# A nanobody interface with a lysozyme inhibitor domain

The target was a C-type lysozyme inhibitor domain-containing protein from Enterobacteriaceae: MRKITLLLAALSFSLLADTRIYQCDMTVSQVKNDQISRPTKADFGALVVDSGDQFYVVRGDDVLSSPYLAKRNGKLVGVGEDELIYNKSHDVYGVHSKNQSFFFDGCKEVG

The starting binder was a 121-residue nanobody: QVQLVESGGALVQPGGSLRLSCAASGFTVSSYRMRWYRQAPGKEREWVAGITALSGNTKYEDSVKGRFTISRDDARNTVYLQMNSLKPEDTAVYYCAKVVFSFGGAEVEYWGQGTQVTVSS

The two are predicted to dock like this:
């Protein structure tokens, strides 16, 4: 009982330590006829909260939440219930719709 | 025609330093995200560092943070990796990569040929 309790407490603490918060630039591409425009940097960035298998984006009053991501071709990818495509690739996070692609880049870790 | 040519790989002792260069042709390096990757024998290629287009903001894999520095010289169209406090586990072939944004997110469009770094007594 004591050893199991200590193990569970250590696991819980480790999960909190794996979450990272970034301040990122946001770039936007328009999507038309399955073609993506040259990305343009938005005036305001976003916070990205990355827990490893998921991330979410806080952008003004808007929150975009990824599903649990699966590894495909060296990237983490998933389709949310909002029908948006979420991916991350080391130093870049992406959220994609039929009309627009958002890229969160230049990320710097905050507290 | 896009080319990426890495150089500067060498045999060094633990604690030593090296500077890798990635000379690019056929595109302007400041217009794209550039990355360094490495591949140790029998292991998958792993991301090491990235530098953003234009602004030049940098990000690093945890094991190299504080020891490695990615930088860019726009006049020479060249990306660098300064490697300090080298350890045996840094032994690998180092690759420069040009990254583009697509529906799949950030993807490597072109790889260099690689340069060998060996850290050994």
């Amino acid at each position: 009982m004591r050893k199991i309790t200590l193990l569970l407490a250590a696991l819980s603490f480790s999960l909190l330590a794996d979450t990272r918060i970034y301040q990122c630039d946001m770039t936007v591409s328009q999507v038309k006829n399955d073609q993506i425009s040259r990305p343009t940097k938005a005036d305001f960035g976003a916070l990205v909260v990355d827990s490893g298998d998921q991330f979410y984006v806080v952008r003004g009053d808007d929150v975009l939440s990824s599903p649990y991501l699966a590894k495909r071709n060296g990237k983490l990818v998933g389709v949310g219930e909002d029908e948006l495509i979420y991916n991350k690739s080391h130093d870049v996070y992406g959220v994609h719709s039929k009309n627009q692609s958002f890229f969160f880049d230049g990320c710097k870790e905050v507290g | 025609q896009v080319q990426l040519v890495e150089s500067g790989g060498a045999l060094v002792q633990p604690g030593g330093s090296l500077r890798l260069s990635c000379a690019a042709s056929g595109f302007t390096v400041s217009s794209y995200r550039m990355r360094w990757y490495r591949q140790a024998p029998g292991k998958e290629r792993e991301w090491v560092a990235g530098i953003t287009a234009l602004s030049g903001n940098t990000k690093y894999e945890d094991s190299v943070k504080g020891r490695f520095t990615i930088s860019r010289d726009d006049a020479r169209n060249t990306v660098y990796l300064q490697m300090n406090s080298l350890k045996p586990e840094d032994t690998a072939v180092y690759y420069c990569a040009k990254v583009v944004f697509s529906f799949g997110g950030a993807e490597v469009e072109y790889w260099g040929q690689g340069t060998q770094v060996t850290v050994s007594s």

The site spanned target strands and loops, including a stretch formed by Ser89, His90, Asp91 and Val92. The binder began with framework residues Tyr37 and Trp47 against target His90, while Arg33 and Arg35 of CDR1, its first binding loop, paired with target Asp91. Numbering is sequential along each chain and follows no antibody scheme.

All structures and binding effects described here were computed, and none was measured. Each candidate was built on the best design so far, called the baseline, and compared with it.

## CDR3 along the target strands

The first candidate carried Gly105→His + Ala106→Leu in CDR3. Gly105 had grazed target Asn87, His96 and Phe103, while Ala106 lay against target Val92 and hydrogen-bonded to target Ser89 through its backbone. With the pair introduced, predicted affinity fell sharply. No reliable pose emerged. Crowding was a plausible cause, but neither substitution could be blamed alone.

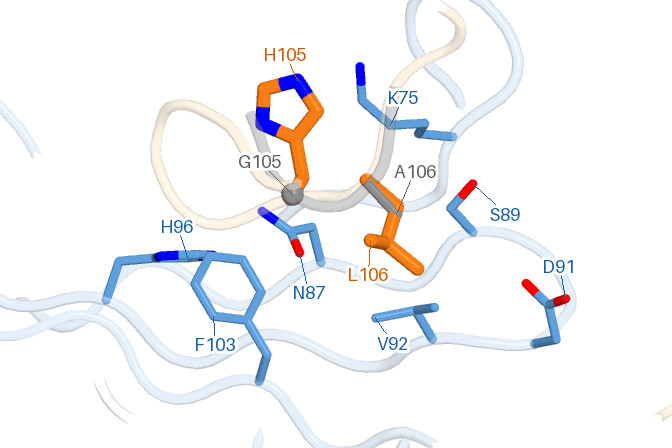
Gly105→His + Ala106→Leu laid onto the earlier pose near target Asn87, Ser89 and Val92, with old side chains gray, new ones orange and target residues blue. The close-ups each come from a single predicted structure, whose polar contacts are dashed; some don't hold up in repeat predictions, and the text doesn't count them.

Ala106→Asp changed only the alanine beside target Ser89 and Val92. The substitution badly hurt modelled binding. Again the binder could not be placed with confidence; a carboxylate may have been costly to bury beside a valine.

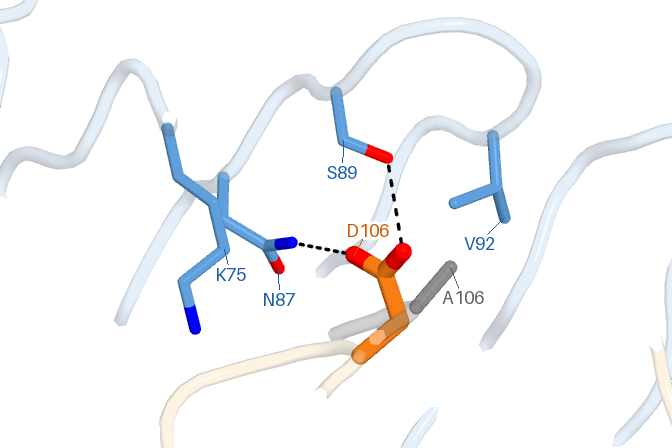
Ala106→Asp near target Lys75, Asn87, Ser89 and Val92.

Val108→Thr altered a CDR3 residue with no consistent target contact. Predicted affinity improved, and this candidate became the baseline. The threonine made no stable contact either, but binder Glu107 gained packing against target Lys75 and a hydrogen bond to target Ser89, and binder Arg33 bonded to the backbone of target Asp91. Some contacts disappeared, including those with target Arg20. The benefit was probably indirect, through how the loop sat.

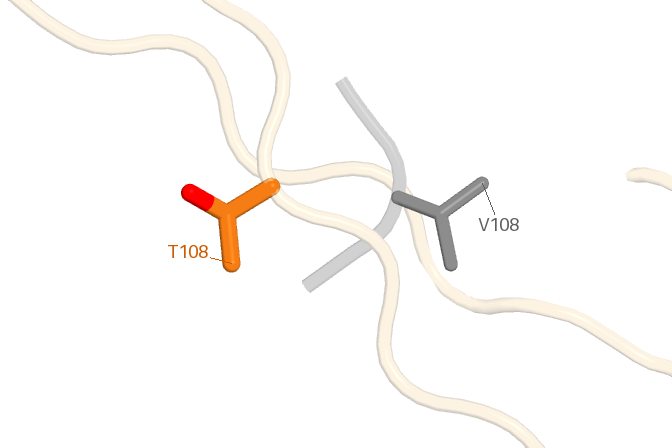
Val108→Thr, with the old binder laid onto the new pose and no target residue close enough to draw.

## CDR2 and CDR3 around target Asp105

Thr52→Ser + Ala106→Val changed a CDR2 threonine resting on target Asp105 and an alanine that now only brushed target Lys75. The variant came out ahead in computed affinity, and both substitutions were carried forward. Ser52 scarcely reached target Asp105, and Val106 had no lasting contact. Binder Asn57 gained a hydrogen bond to target Asp105, perhaps because serine left it room, and binder Leu54 settled against target Pro39.

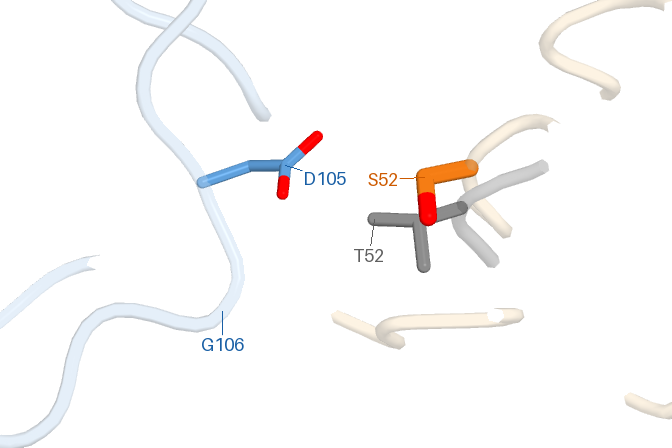
Thr52→Ser beside target Asp105 and Gly106.

Ser52→Thr restored the methyl group at the edge of target Asp105 while keeping binder Val106. With threonine back, predicted affinity fell. It packed against the aspartate again, and binder Asn57 lost its bond there. This reversal isolated a benefit from serine and suggested that the hydrogen bond outweighed the packing.

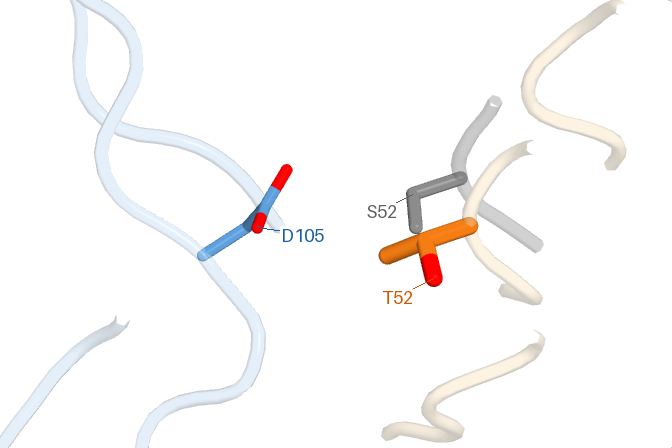
Ser52→Thr beside target Asp105.

Phe101→Arg replaced a CDR3 ring that lay against target Phe103. The substitution severely hurt predicted binding. Arginine kept that contact and formed a salt bridge with target Asp105, but binder Asn57 lost its bond to the same aspartate, and packing against target Val92 and Pro39 was lost. The new charge pair apparently disturbed more than it supplied.

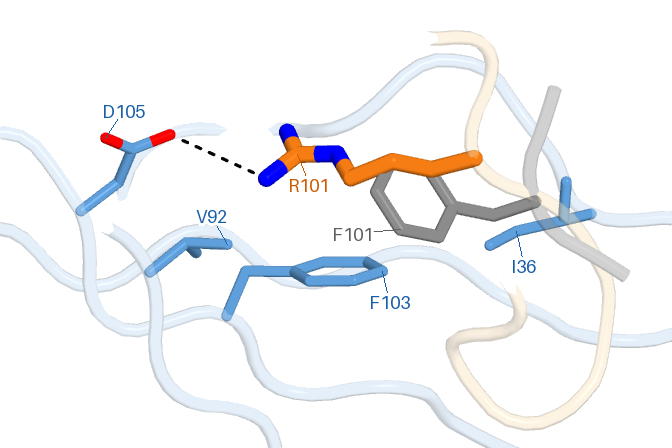
Phe101→Arg among target Ile36, Val92, Phe103 and Asp105.

## Loop contacts near target Asn87 and Asp25

Gly104→Asp added a side chain to a CDR3 glycine whose backbone hydrogen-bonded to target Asn87. Expected affinity was essentially unchanged, so the baseline stayed. The aspartate lacked that bond and only skimmed target Ile85, suggesting that the bond was dispensable.

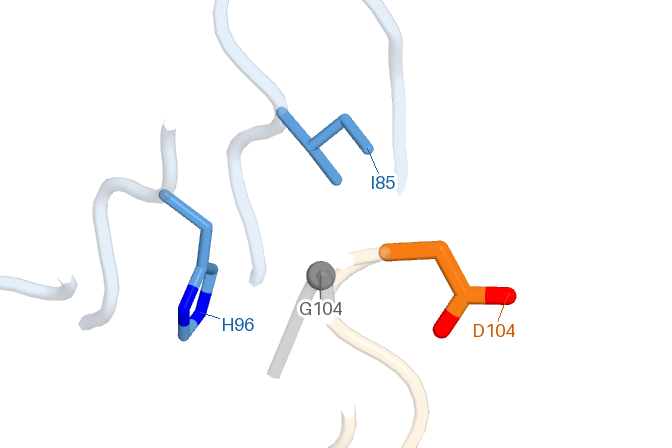
Gly104→Asp near target Ile85 and His96.

Gly104→Leu put a hydrophobic group on the same partner of target Asn87. In predicted affinity, it came out about even with the baseline. Leucine lay against target Ile85 and Lys98, but this added packing seemed to bring no net advantage.

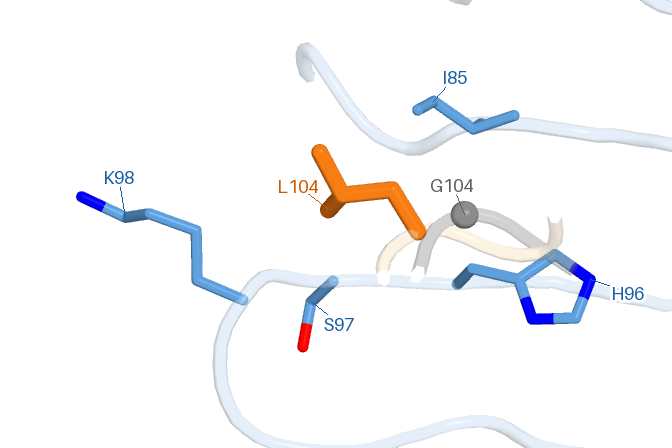
Gly104→Leu near target Ile85, His96, Ser97 and Lys98.

Asn57→Gln lengthened a CDR2 amide that hydrogen-bonded to target Asp25 and Asp105 and rested on target Gly106. With glutamine introduced, modelled affinity fell. The glycine contact survived, but both hydrogen bonds vanished, probably because the extra methylene carried the amide out of position.

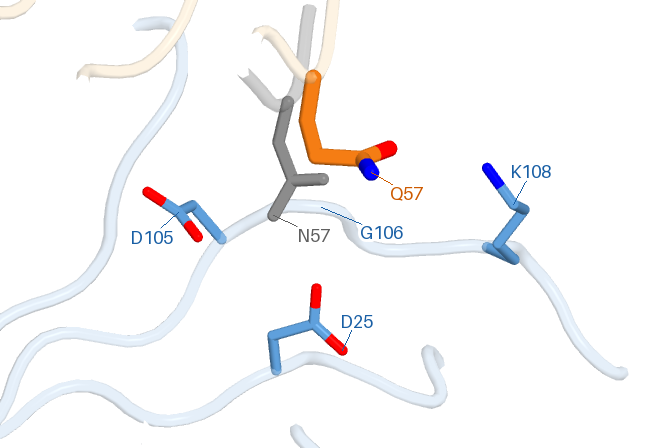
Asn57→Gln among target Asp25, Asp105, Gly106 and Lys108.

Gly104→Pro + Gly105→Asp replaced the glycine bonded to target Asn87 and its neighbor, which lightly touched target Asn87 and His96. The pair neither helped nor hurt predicted binding appreciably. Neither new residue held a contact, although binder Phe103 reached target Ile85 and binder Val106 reached target Asn87. The loop seemed able to adjust.

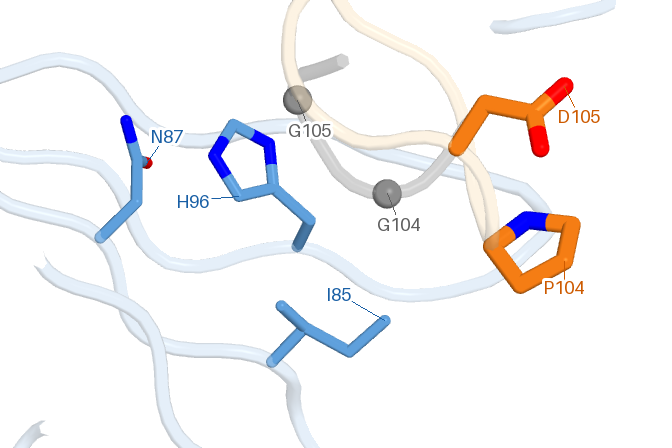
Gly104→Pro + Gly105→Asp near target Ile85, Asn87 and His96.

## Target Ser89 and the neighboring strand surface

Arg35→His + Glu107→Leu changed two residues that hydrogen-bonded to target Ser89. Arg35 also formed a salt bridge with target Asp91 and sat near the like-charged target Lys75, the salt-bridge partner of Glu107. Computed affinity was greatly reduced. No dependable pose remained. Disruption of this polar network was a likely cause, though the two effects could not be separated.

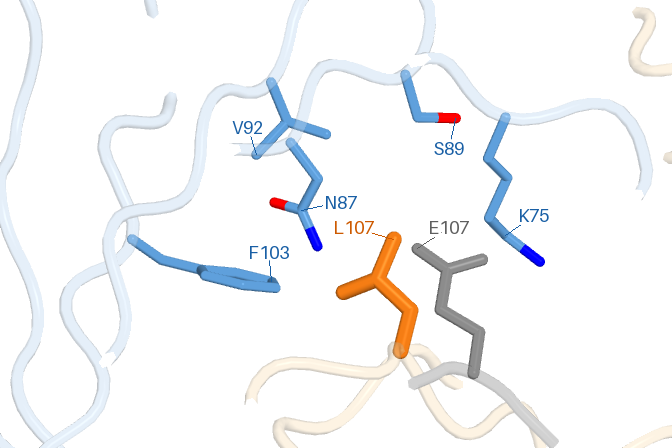
Glu107→Leu, one of the paired substitutions, near target Lys75, Asn87 and Ser89.

Gly105→Arg placed a long, positive side chain where glycine had grazed target Asn87 and His96. Its predicted affinity came out roughly level with the baseline. Arginine found no steady partner and may have pointed into solvent, while binder Gly104 lost its bond to target Asn87.

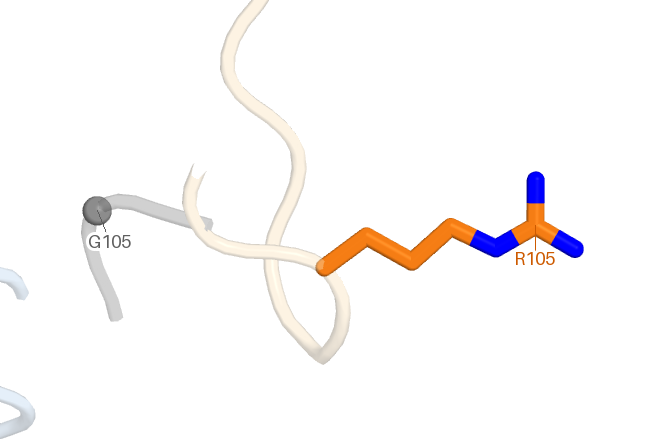
Gly105→Arg, with the old binder laid onto the new pose and no target residue within drawing range.

Phe101→Tyr added a hydroxyl to the ring against target Phe103. With tyrosine introduced, predicted affinity rose, and this became the baseline. The ring contact persisted, binder Arg33 regained a bond to the backbone of target Asp91, and binder Phe103 met target Val31. The hydroxyl had no evident partner, so the contacts did not fully explain the gain.

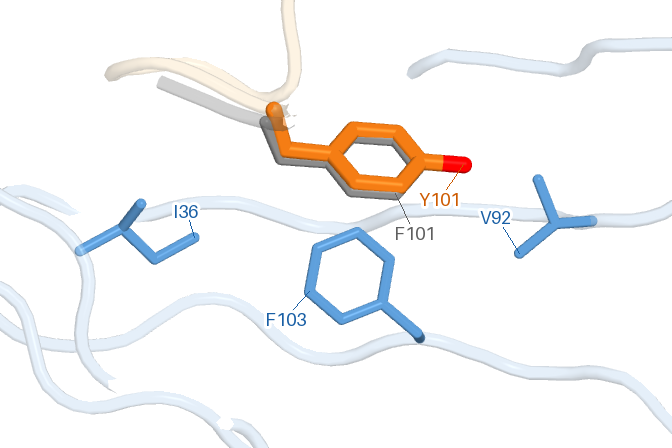
Phe101→Tyr among target Ile36, Val92 and Phe103.

## CDR1 and CDR2 facing the target aspartates

Arg35→Glu + Ala53→Trp reversed the charge beside target Asp91 and Ser89 and enlarged a CDR2 residue that just reached target Pro39. Together they hurt modelled binding. Tryptophan lay against the proline, but glutamate faced the negative target Asp91. The pose shifted, and binder Arg33 lost its packing and backbone bond there. Repulsion plausibly contributed, although neither substitution was tested alone.

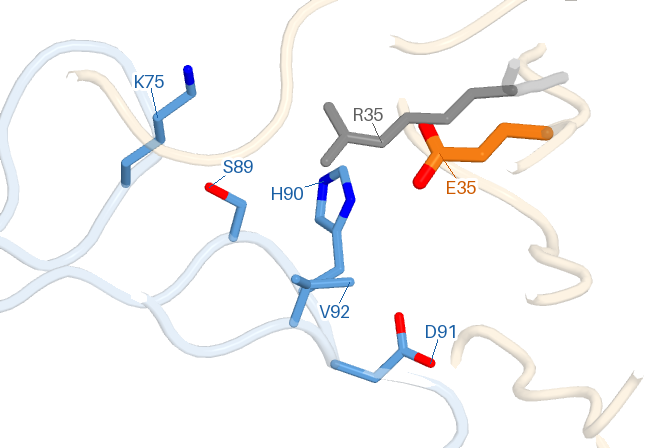
Arg35→Glu near target Lys75, Ser89, His90 and Asp91.

Gly50→Asn added a side chain where CDR2 made only slight contact with target Asp91. Predicted affinity was reduced. Asparagine pressed against that aspartate and binder Trp47 hydrogen-bonded to it, but binder Arg33 lost its packing and backbone bond there, and binder Ser31 lost a bond to target Arg38. Filling the space seemed to displace more useful contacts.

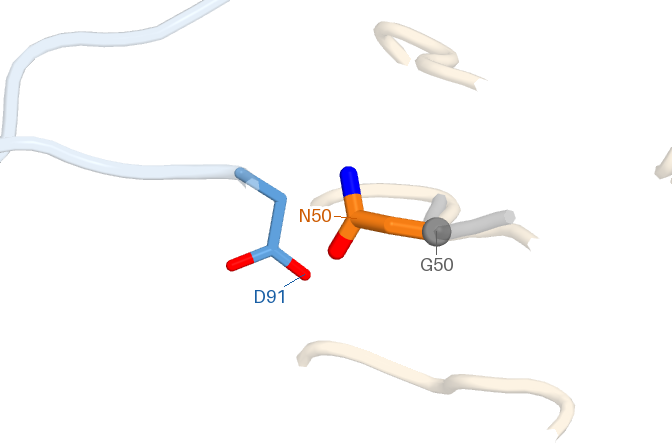
Gly50→Asn beside target Asp91.

Ser52→Asn put an amide at the serine that skimmed target Asp105. The variant came out about even in computed affinity and was not kept. Asn52 packed against the aspartate and hydrogen-bonded to it, while binder Asn57 lost its own bond, so one donor apparently replaced another.

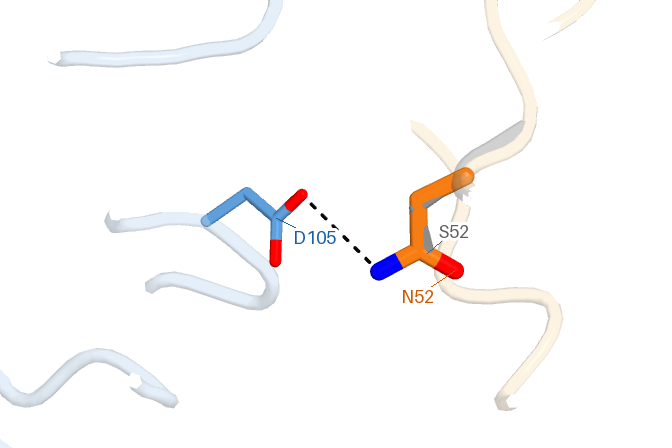
Ser52→Asn beside target Asp105.

## The whole interface

The best design carried Thr52→Ser + Phe101→Tyr + Ala106→Val + Val108→Thr and was predicted to bind far better than the starting nanobody, with a confidently modelled interface.

Its sequence was: QVQLVESGGALVQPGGSLRLSCAASGFTVSSYRMRWYRQAPGKEREWVAGISALSGNTKYEDSVKGRFTISRDDARNTVYLQMNSLKPEDTAVYYCAKVVYSFGGVETEYWGQGTQVTVSS

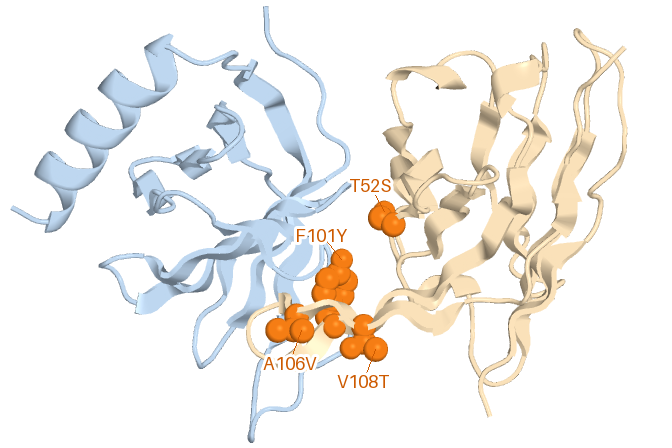
The final complex, with the target pale blue, the binder pale orange and side chains that differ from the start as orange spheres.

The predictions favored a binder that met the target's charges in a particular arrangement: Arg33 and Arg35 at target Asp91, Arg33 also at target Asp105, and Glu107 and Glu109 at target Lys75. Aromatic packing accompanied these pairs, with binder Tyr37 and Trp47 on target His90 and a ring at binder position 101, preferably tyrosine, on target Phe103. Of these, binder positions 33, 37, 47 and 109 were never varied, so their roles rested on modelled contacts alone.

In CDR2, the predictions favored glycine at 50, asparagine at 57, and serine or asparagine at 52, either of which left the loop hydrogen-bonded to target Asp105. In CDR3, they preferred threonine to valine at 108, accepted alanine or valine at 106, and tolerated several side chains at 104 and 105 without gain. They argued against aspartate at 106, arginine at 101, the bulky pair of histidine at 105 and leucine at 106, and both combinations that removed binder Arg35.